Fitting a helical minibinder to a MarR family regulator

How does a small protein grip a surface that is partly greasy and partly charged? This site on a MarR family transcriptional regulator from a Chloroflexota bacterium mixes alanines, leucines and a tryptophan with glutamates and arginines. A binder must cover nonpolar surface without stranding charges away from water. All structures and binding outcomes here are computed predictions, with no assay behind them.

The target: MSLSQIEMSTHVSTESPPHTPSLISELAKVLGRIGRGLRYHTRAEREALDLTHSEAELLRLVDRAPGIRVQDAAVELGVASNSVSTLVKQLNRAGLVERATDPLDGRAVCLRLTPLAREWVTQVGNAREQAIQRALLELGDEERETLEAALPAIKRLAKALSNKSSSPQ

The starting binder: SKEEREELKKILKELRKQFAELRELLEAVKESPPSPEAEEIISELEKLMIEILFLIVQVRKALEEIEEEEEEEEE

Predicted structure:
Amino acid sequence: MSLSQIEMSTHVSTESPPHTPSLISELAKVLGRIGRGLRYHTRAEREALDLTHSEAELLRLVDRAPGIRVQDAAVELGVASNSVSTLVKQLNRAGLVERATDPLDGRAVCLRLTPLAREWVTQVGNAREQAIQRALLELGDEERETLEAALPAIKRLAKALSNKSSSPQ
Amino acid sequence: SKEEREELKKILKELRKQFAELRELLEAVKESPPSPEAEEIISELEKLMIEILFLIVQVRKALEEIEEEEEEEEE
Repeated sequence: MSLSQIEMSTHVSTESPPHTPSLISELAKVLGRIGRGLRYHTRAEREALDLTHSEAELLRLVDRAPGIRVQDAAVELGVASNSVSTLVKQLNRAGLVERATDPLDGRAVCLRLTPLAREWVTQVGNAREQAIQRALLELGDEERETLEAALPAIKRLAKALSNKSSSPQ
Repeated sequence: SKEEREELKKILKELRKQFAELRELLEAVKESPPSPEAEEIISELEKLMIEILFLIVQVRKALEEIEEEEEEEEE
């Protein structure tokens, strides 16, 4: 077995920085723990409406993109349009989503949250911020300053992880 | 306490029942022809459901605190 065979069998084509393997391992661990902690501390709010996963996912999408068309929501969720139409009917009956026609295109059905659904989203968001605020109180001033200085890099990382497109290469 | 936990569970069950009843009424009003009177009723039902949603969250948080205290005492 030659050195080149060993090097070939261990080569992985990646865009990862070659000098930070401990960074990759620590980020995976820490981000997982942060996510679990946030889910734990917001469970009362998240579960108050007793929504299915699909229902909650559609509500969050409409919150991020008010006025989204049903066809575009189907693309974003990766499901058939009739599946979204069924969810919209259920959520409309539940008083959580409203339909409207686009005034510029009368064929398009657009989705908006009702006041009840907006309040639910607000309560979940406030609970998430309160959990983070309480956790930050456990830190010293220097640690908080370090986190603040790191936010631009963390934002870029979060954006890169949210991209759904992948290179065929 | 056990008694406190059971009372909160009973309150939660009643709040969820009231929420479901208001949701059924909201659905019925939305099926009627639109009118200014129907829109006002819809708005009032939404306000009540929002108040009950807040109470559900408060009761769930109280239950979570009691359950966490009971788990610590068992250890």

The binder has two helices. The second runs along the target's 40–49 and 115–123 stretches, while the first reaches target A48, L49, L116, R93 and A94. Each design makes swaps in the incumbent, the best binder so far, and is compared with it.

Q: Is the E27K, I66V design predicted to bind the target worse?

A: No, about equally. On the first helix, E27 forms a salt bridge with target R93, whereas lysine sets like charges together. Binder K30 gains a bridge to target E98, which may compensate. Position 66 makes no steady contact either way. The starting binder remains the incumbent.

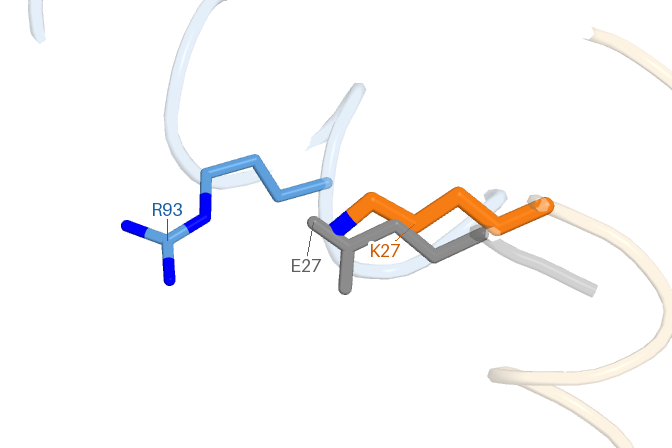
E27K beside target R93, with the old side chain gray, the new one orange and target residues blue. Each close-up shows one of several predicted models, with close polar atoms joined by dashes; the discussion ignores those that don't recur across predictions.

Q: Is predicted binding better with I50V and F54L?

A: No, about the same. Both sit on the second helix. Valine keeps isoleucine's contacts with target L116 and E119, and leucine rests against target E119 and Q123, where phenylalanine only grazed Q123. Slightly smaller nonpolar groups seem adequate, but neither is kept.

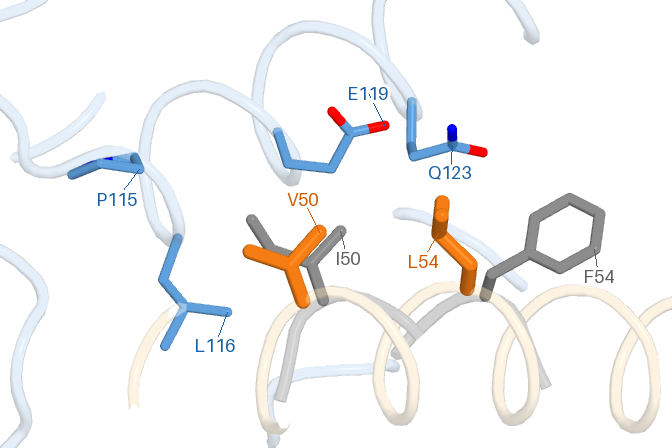
I50V and F54L with target P115, L116, E119 and Q123.

Q: Is predicted binding lost with F19L and I56F?

A: Yes, it declines sharply. F19 covers target L49 and L116, but leucine reaches only A48. At 56, phenylalanine spreads from target A48 onto E47, and binder E68 loses its links to target Y40 and R43. Shrinking one side chain while enlarging another may shift the whole fit. Both are dropped.

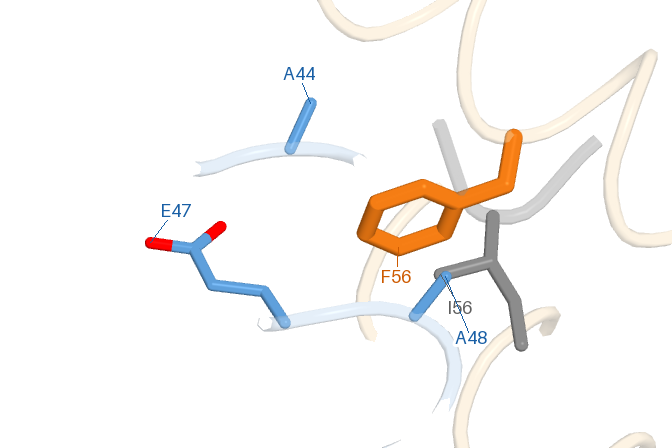
I56F with target A44, E47 and A48.

Q: In what direction, if any, would I50Y and E68L move predicted binding?

A: Far downward. I50 lies against target L116 and E119, and E68 bonds to target Y40 and R43. The new design has no reliable modelled placement, so it offers no contacts to read. Tyrosine may be too bulky, and leucine cannot make polar bonds, but this pair cannot separate those explanations. The incumbent stays.

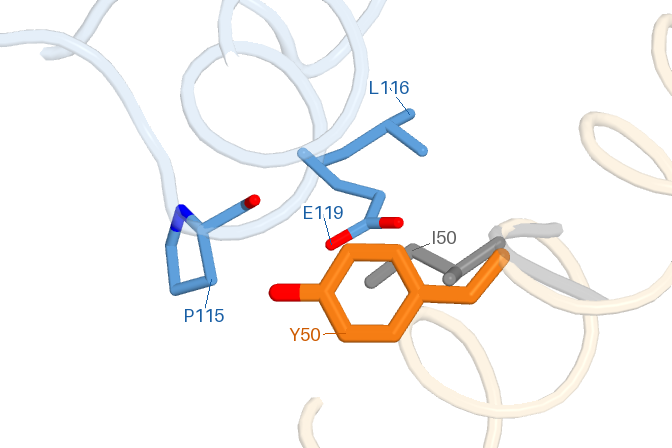
I50Y with target P115, L116 and E119.

Q: After I56V and E68D, does predicted binding go down?

A: No, it stays level. Valine still covers target A48. The shorter aspartate loses the bridge to target R43 and only brushes Y40, suggesting that these bonds near the end of the helix are dispensable. Neither swap is kept.

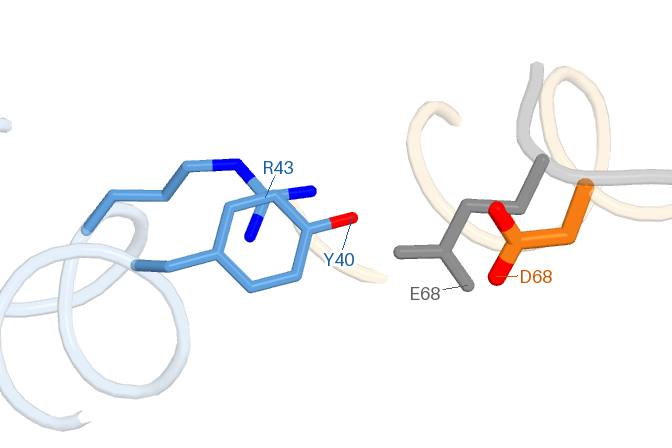
E68D with target Y40 and R43.

Q: Would a design with V57I and E64Y be expected to bind less well than the incumbent?

A: No, it would bind better. V57 touches target A44 and E45, while the larger isoleucine spans E45, A48 and Q123. Tyrosine gives up E64's bridge to target R43, but lies against R43 and A44 and hydrogen bonds to E47. Binder F54 also settles onto target E119 and Q123. Fuller packing plausibly helps, and both swaps enter the new incumbent.

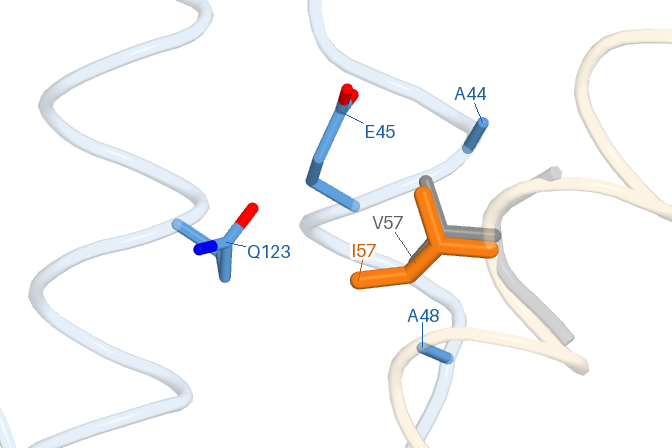
V57I with target A44, E45, A48 and Q123.

Q: Is the E46D, K61P design predicted to bind worse?

A: Yes, far worse. Aspartate still touches target P115 and no longer sits close to the like charge of E98. Proline keeps K61's contact with target A44 but loses its bridge to E45. Lacking a backbone NH, proline also disrupts helices, so it is the likelier culprit. Both are dropped.

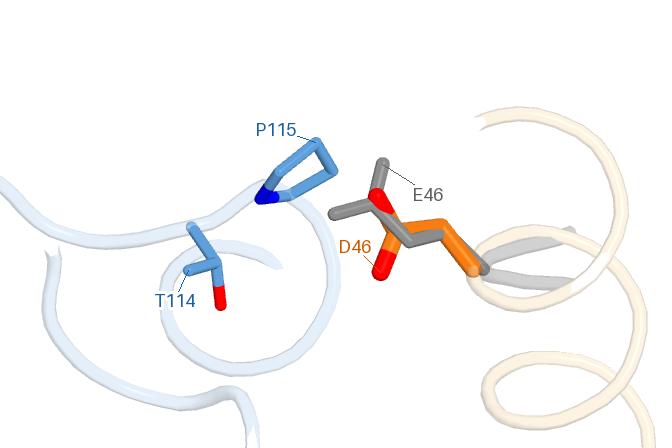
E46D with target T114 and P115.

Q: Is predicted binding better with R16H and R23L?

A: No, about the same. Histidine gives up R16's bonds to target D50 and the A48 backbone. Leucine still rests on target A94 but loses R23's hydrogen bond to its backbone. These first-helix bonds seem to add little, perhaps because water competes for them. The incumbent stays.

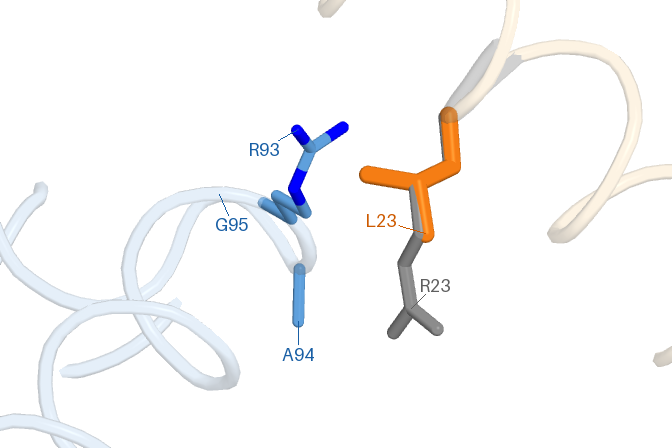
R23L with target R93, A94 and G95.

Q: Is predicted binding lost with I56L and Y64E?

A: No, it is preserved. Leucine covers target A48 as isoleucine does. Glutamate trades the hydrogen bond to target E47 for a bridge to R43 and a bond to the A44 backbone. Position 64 apparently accepts either chemistry, hinting that I57 matters more to the earlier gain. Neither swap is kept.

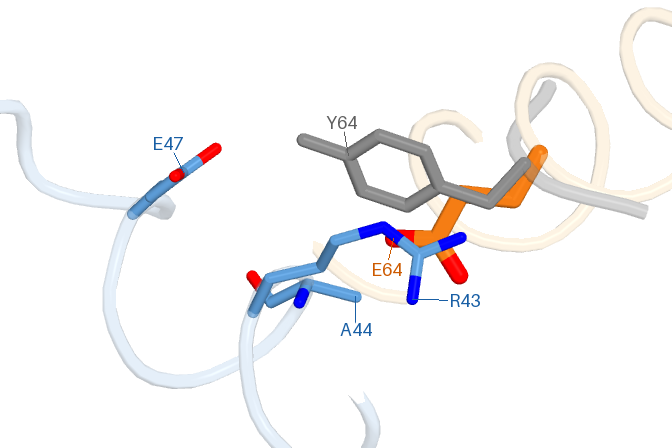
Y64E with target R43, A44 and E47.

Q: Which way, if any, would R16H and L53M move predicted binding?

A: Neither way; it stays put. Histidine again loses arginine's bonds, only skimming target A48 and D50. In the middle of the interface, methionine keeps leucine's contacts with target L49 and W120 and adds E119. A flexible nonpolar chain seems to serve equally well, and the incumbent stays.

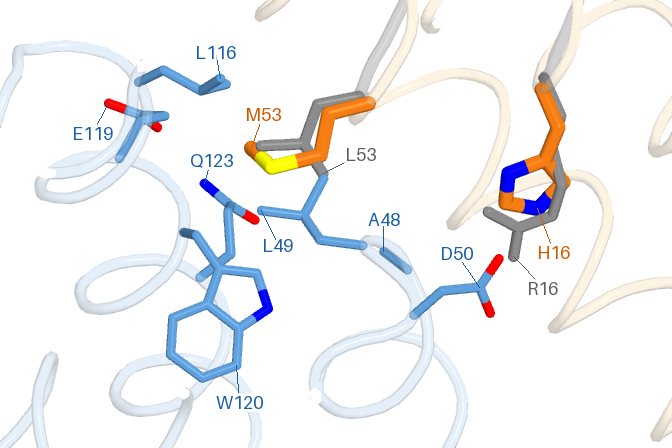
L53M and R16H with target A48, L49, D50, L116, E119, W120 and Q123.

Q: After L53F and F54L, does predicted binding fall?

A: No, it holds level. Phenylalanine at 53 adds target A48, L116, E119 and Q123 to L49 and W120. However, leucine at 54 keeps Q123 but loses E119, and binder M49 and I57 lose target L116 and A48, respectively. The ring may simply take over its neighbors' work. Neither swap is kept.

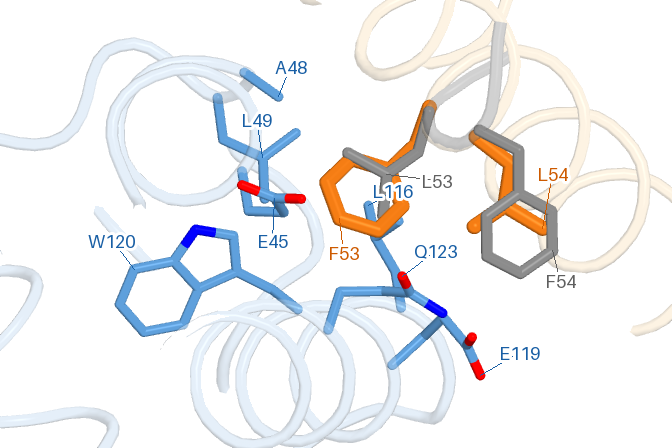
L53F and F54L with target E45, A48, L49, L116, E119, W120 and Q123.

Q: Would a design with E46Y and R60K be expected to bind less well than the incumbent?

A: No, it would bind better. E46 touches target P115 but sits near the like charge of E98. Tyrosine hydrogen bonds to E98 and lies across target T114, P115 and L116. Lysine keeps R60's contacts with target A44 and E47, including the salt bridge. Replacing repulsion with a bond and more packing is the likelier cause, though E46Y is not tested alone. Both swaps enter the new incumbent.

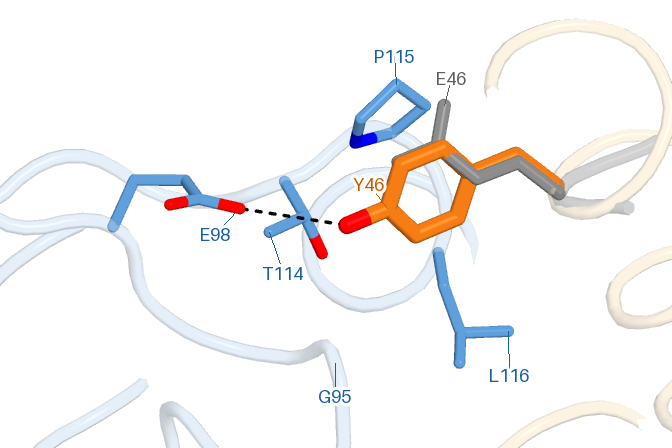
E46Y with target G95, E98, T114, P115 and L116.

Q: Is the E27K, I50Y design predicted to bind worse?

A: Yes, worse. Lysine loses the bridge to target R93. Tyrosine at 50 hydrogen bonds to target Q123 and still touches E119, but leaves P115 and L116, while binder F54 loses target E119 and Q123. Since E27K was tolerated earlier and both I50Y designs decline, the ring probably fits poorly here. Both are dropped.

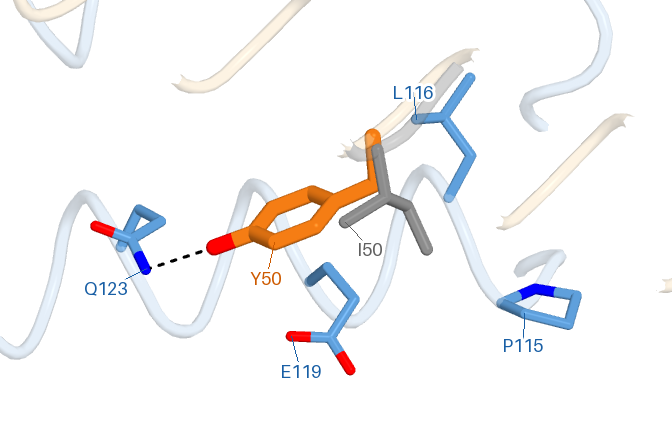
I50Y with target P115, L116, E119 and Q123.

Q: Is predicted binding better with E27S and I57M?

A: No, about the same. Serine forfeits the bridge to target R93, again suggesting that it is optional. Methionine reproduces isoleucine's contacts with target E45, A48 and Q123, as might be expected of a nonpolar chain of similar volume. The incumbent stays.

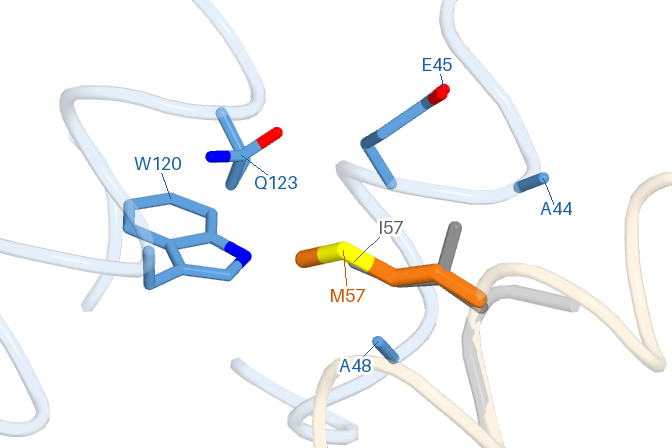
I57M with target A44, E45, A48, W120 and Q123.

Q: Is predicted binding lost with R23Y and L53S?

A: Yes, it declines. Tyrosine keeps R23's contacts with target R93 and A94 and adds a bond to the R93 backbone. Small, polar serine hardly reaches target L49 and abandons E119 and W120. With methionine and phenylalanine tolerated at 53, the loss of nonpolar bulk is the likely cause. Both are dropped.

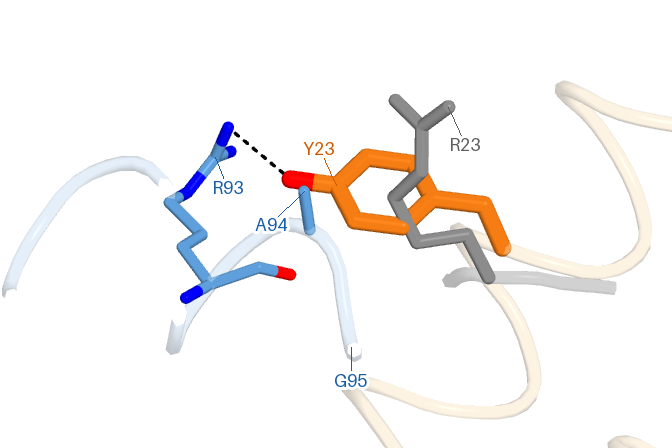
R23Y with target R93, A94 and G95.

Q: In what direction, if any, would S1G and R16K move predicted binding?

A: None; it stays put. Position 1, at the binder's tip, makes no steady contact before or after. Lysine exchanges R16's bond to the target A48 backbone for a bridge to D50, seemingly an even trade. Neither swap is kept.

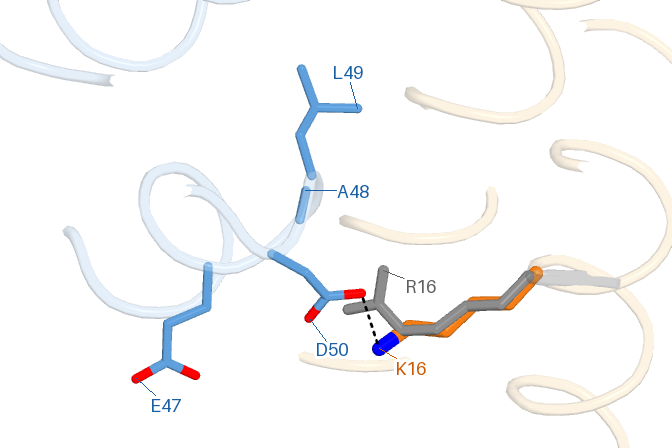
R16K with target E47, A48, L49 and D50.

Q: After I57K and Y64E, does predicted binding go down?

A: Yes, a long way. Lysine touches target E45 but forms no salt bridge, and loses isoleucine's contacts with A48 and Q123. Glutamate at 64 again trades the bond to target E47 for a bridge to R43. Because Y64E was tolerated earlier, suspicion falls on placing a charge at the closely packed position 57. Both are dropped.

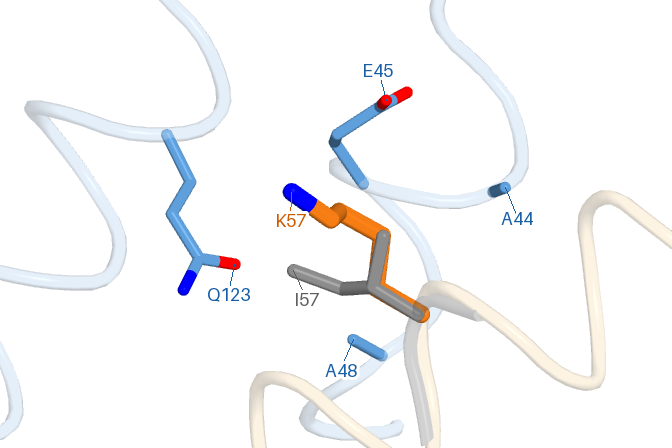
I57K with target A44, E45, A48 and Q123.

Q: Would a design with F19H and E68K be expected to bind less well than the incumbent?

A: No, about as well. Histidine keeps F19's contact with target L116 but loses L49. Lysine loses E68's bonds to target Y40 and R43, only grazing Y40. Histidine's flat ring may partly stand in for phenylalanine, and position 68 again looks forgiving. The incumbent stays.

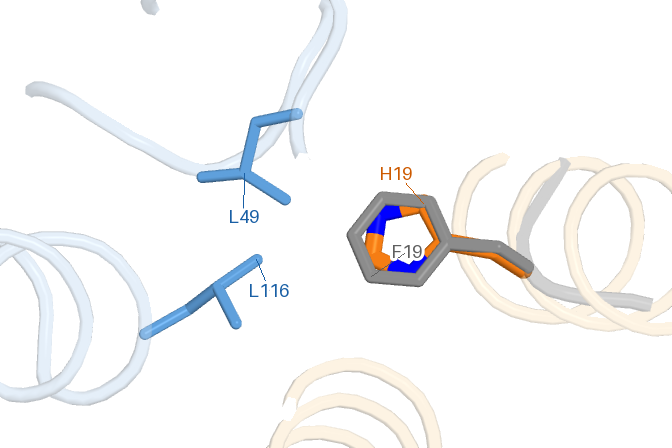
F19H with target L49 and L116.

The best design overall carries E46Y, V57I, R60K and E64Y. It is predicted to bind better than the start, with a confidently modelled interface.

Its sequence: SKEEREELKKILKELRKQFAELRELLEAVKESPPSPEAEEIISELYKLMIEILFLIIQVKKALYEIEEEEEEEEE

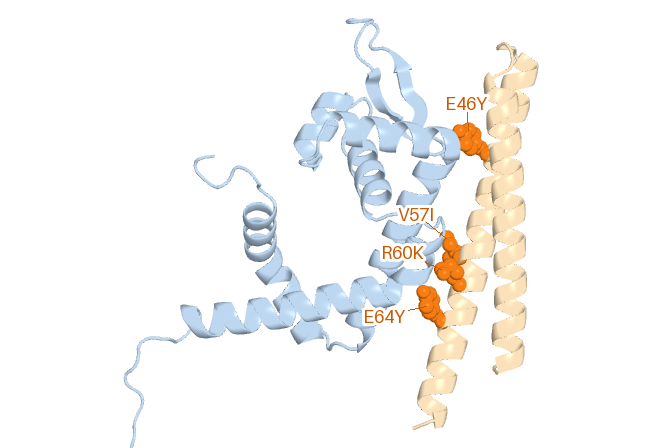
The final complex, with the target pale blue, the binder pale orange and side chains that differ from the start as orange spheres.

So what does this target want? The predictions favor a nonpolar stripe on the binder's second helix: isoleucine or valine at 50 against target L116, leucine, methionine or phenylalanine at 53 against target L49 and W120, a moderate aliphatic residue at 56 over target A48, and isoleucine or methionine at 57 between target A48 and Q123. They favor tyrosine at 46, bonding to target E98 while covering P115, and apparently a ring at 19 beside target L116.

Around that core, the favored design has positive charges at 60 and 61 facing target E47 and E45, while binder positions 16, 23, 27, 64 and 68 tolerate varied chemistry. The predictions argue against tyrosine at 50, serine at 53, lysine at 57, proline at 61, and leucine at 19 combined with phenylalanine at 56, although each of these lessons is inferred from paired swaps.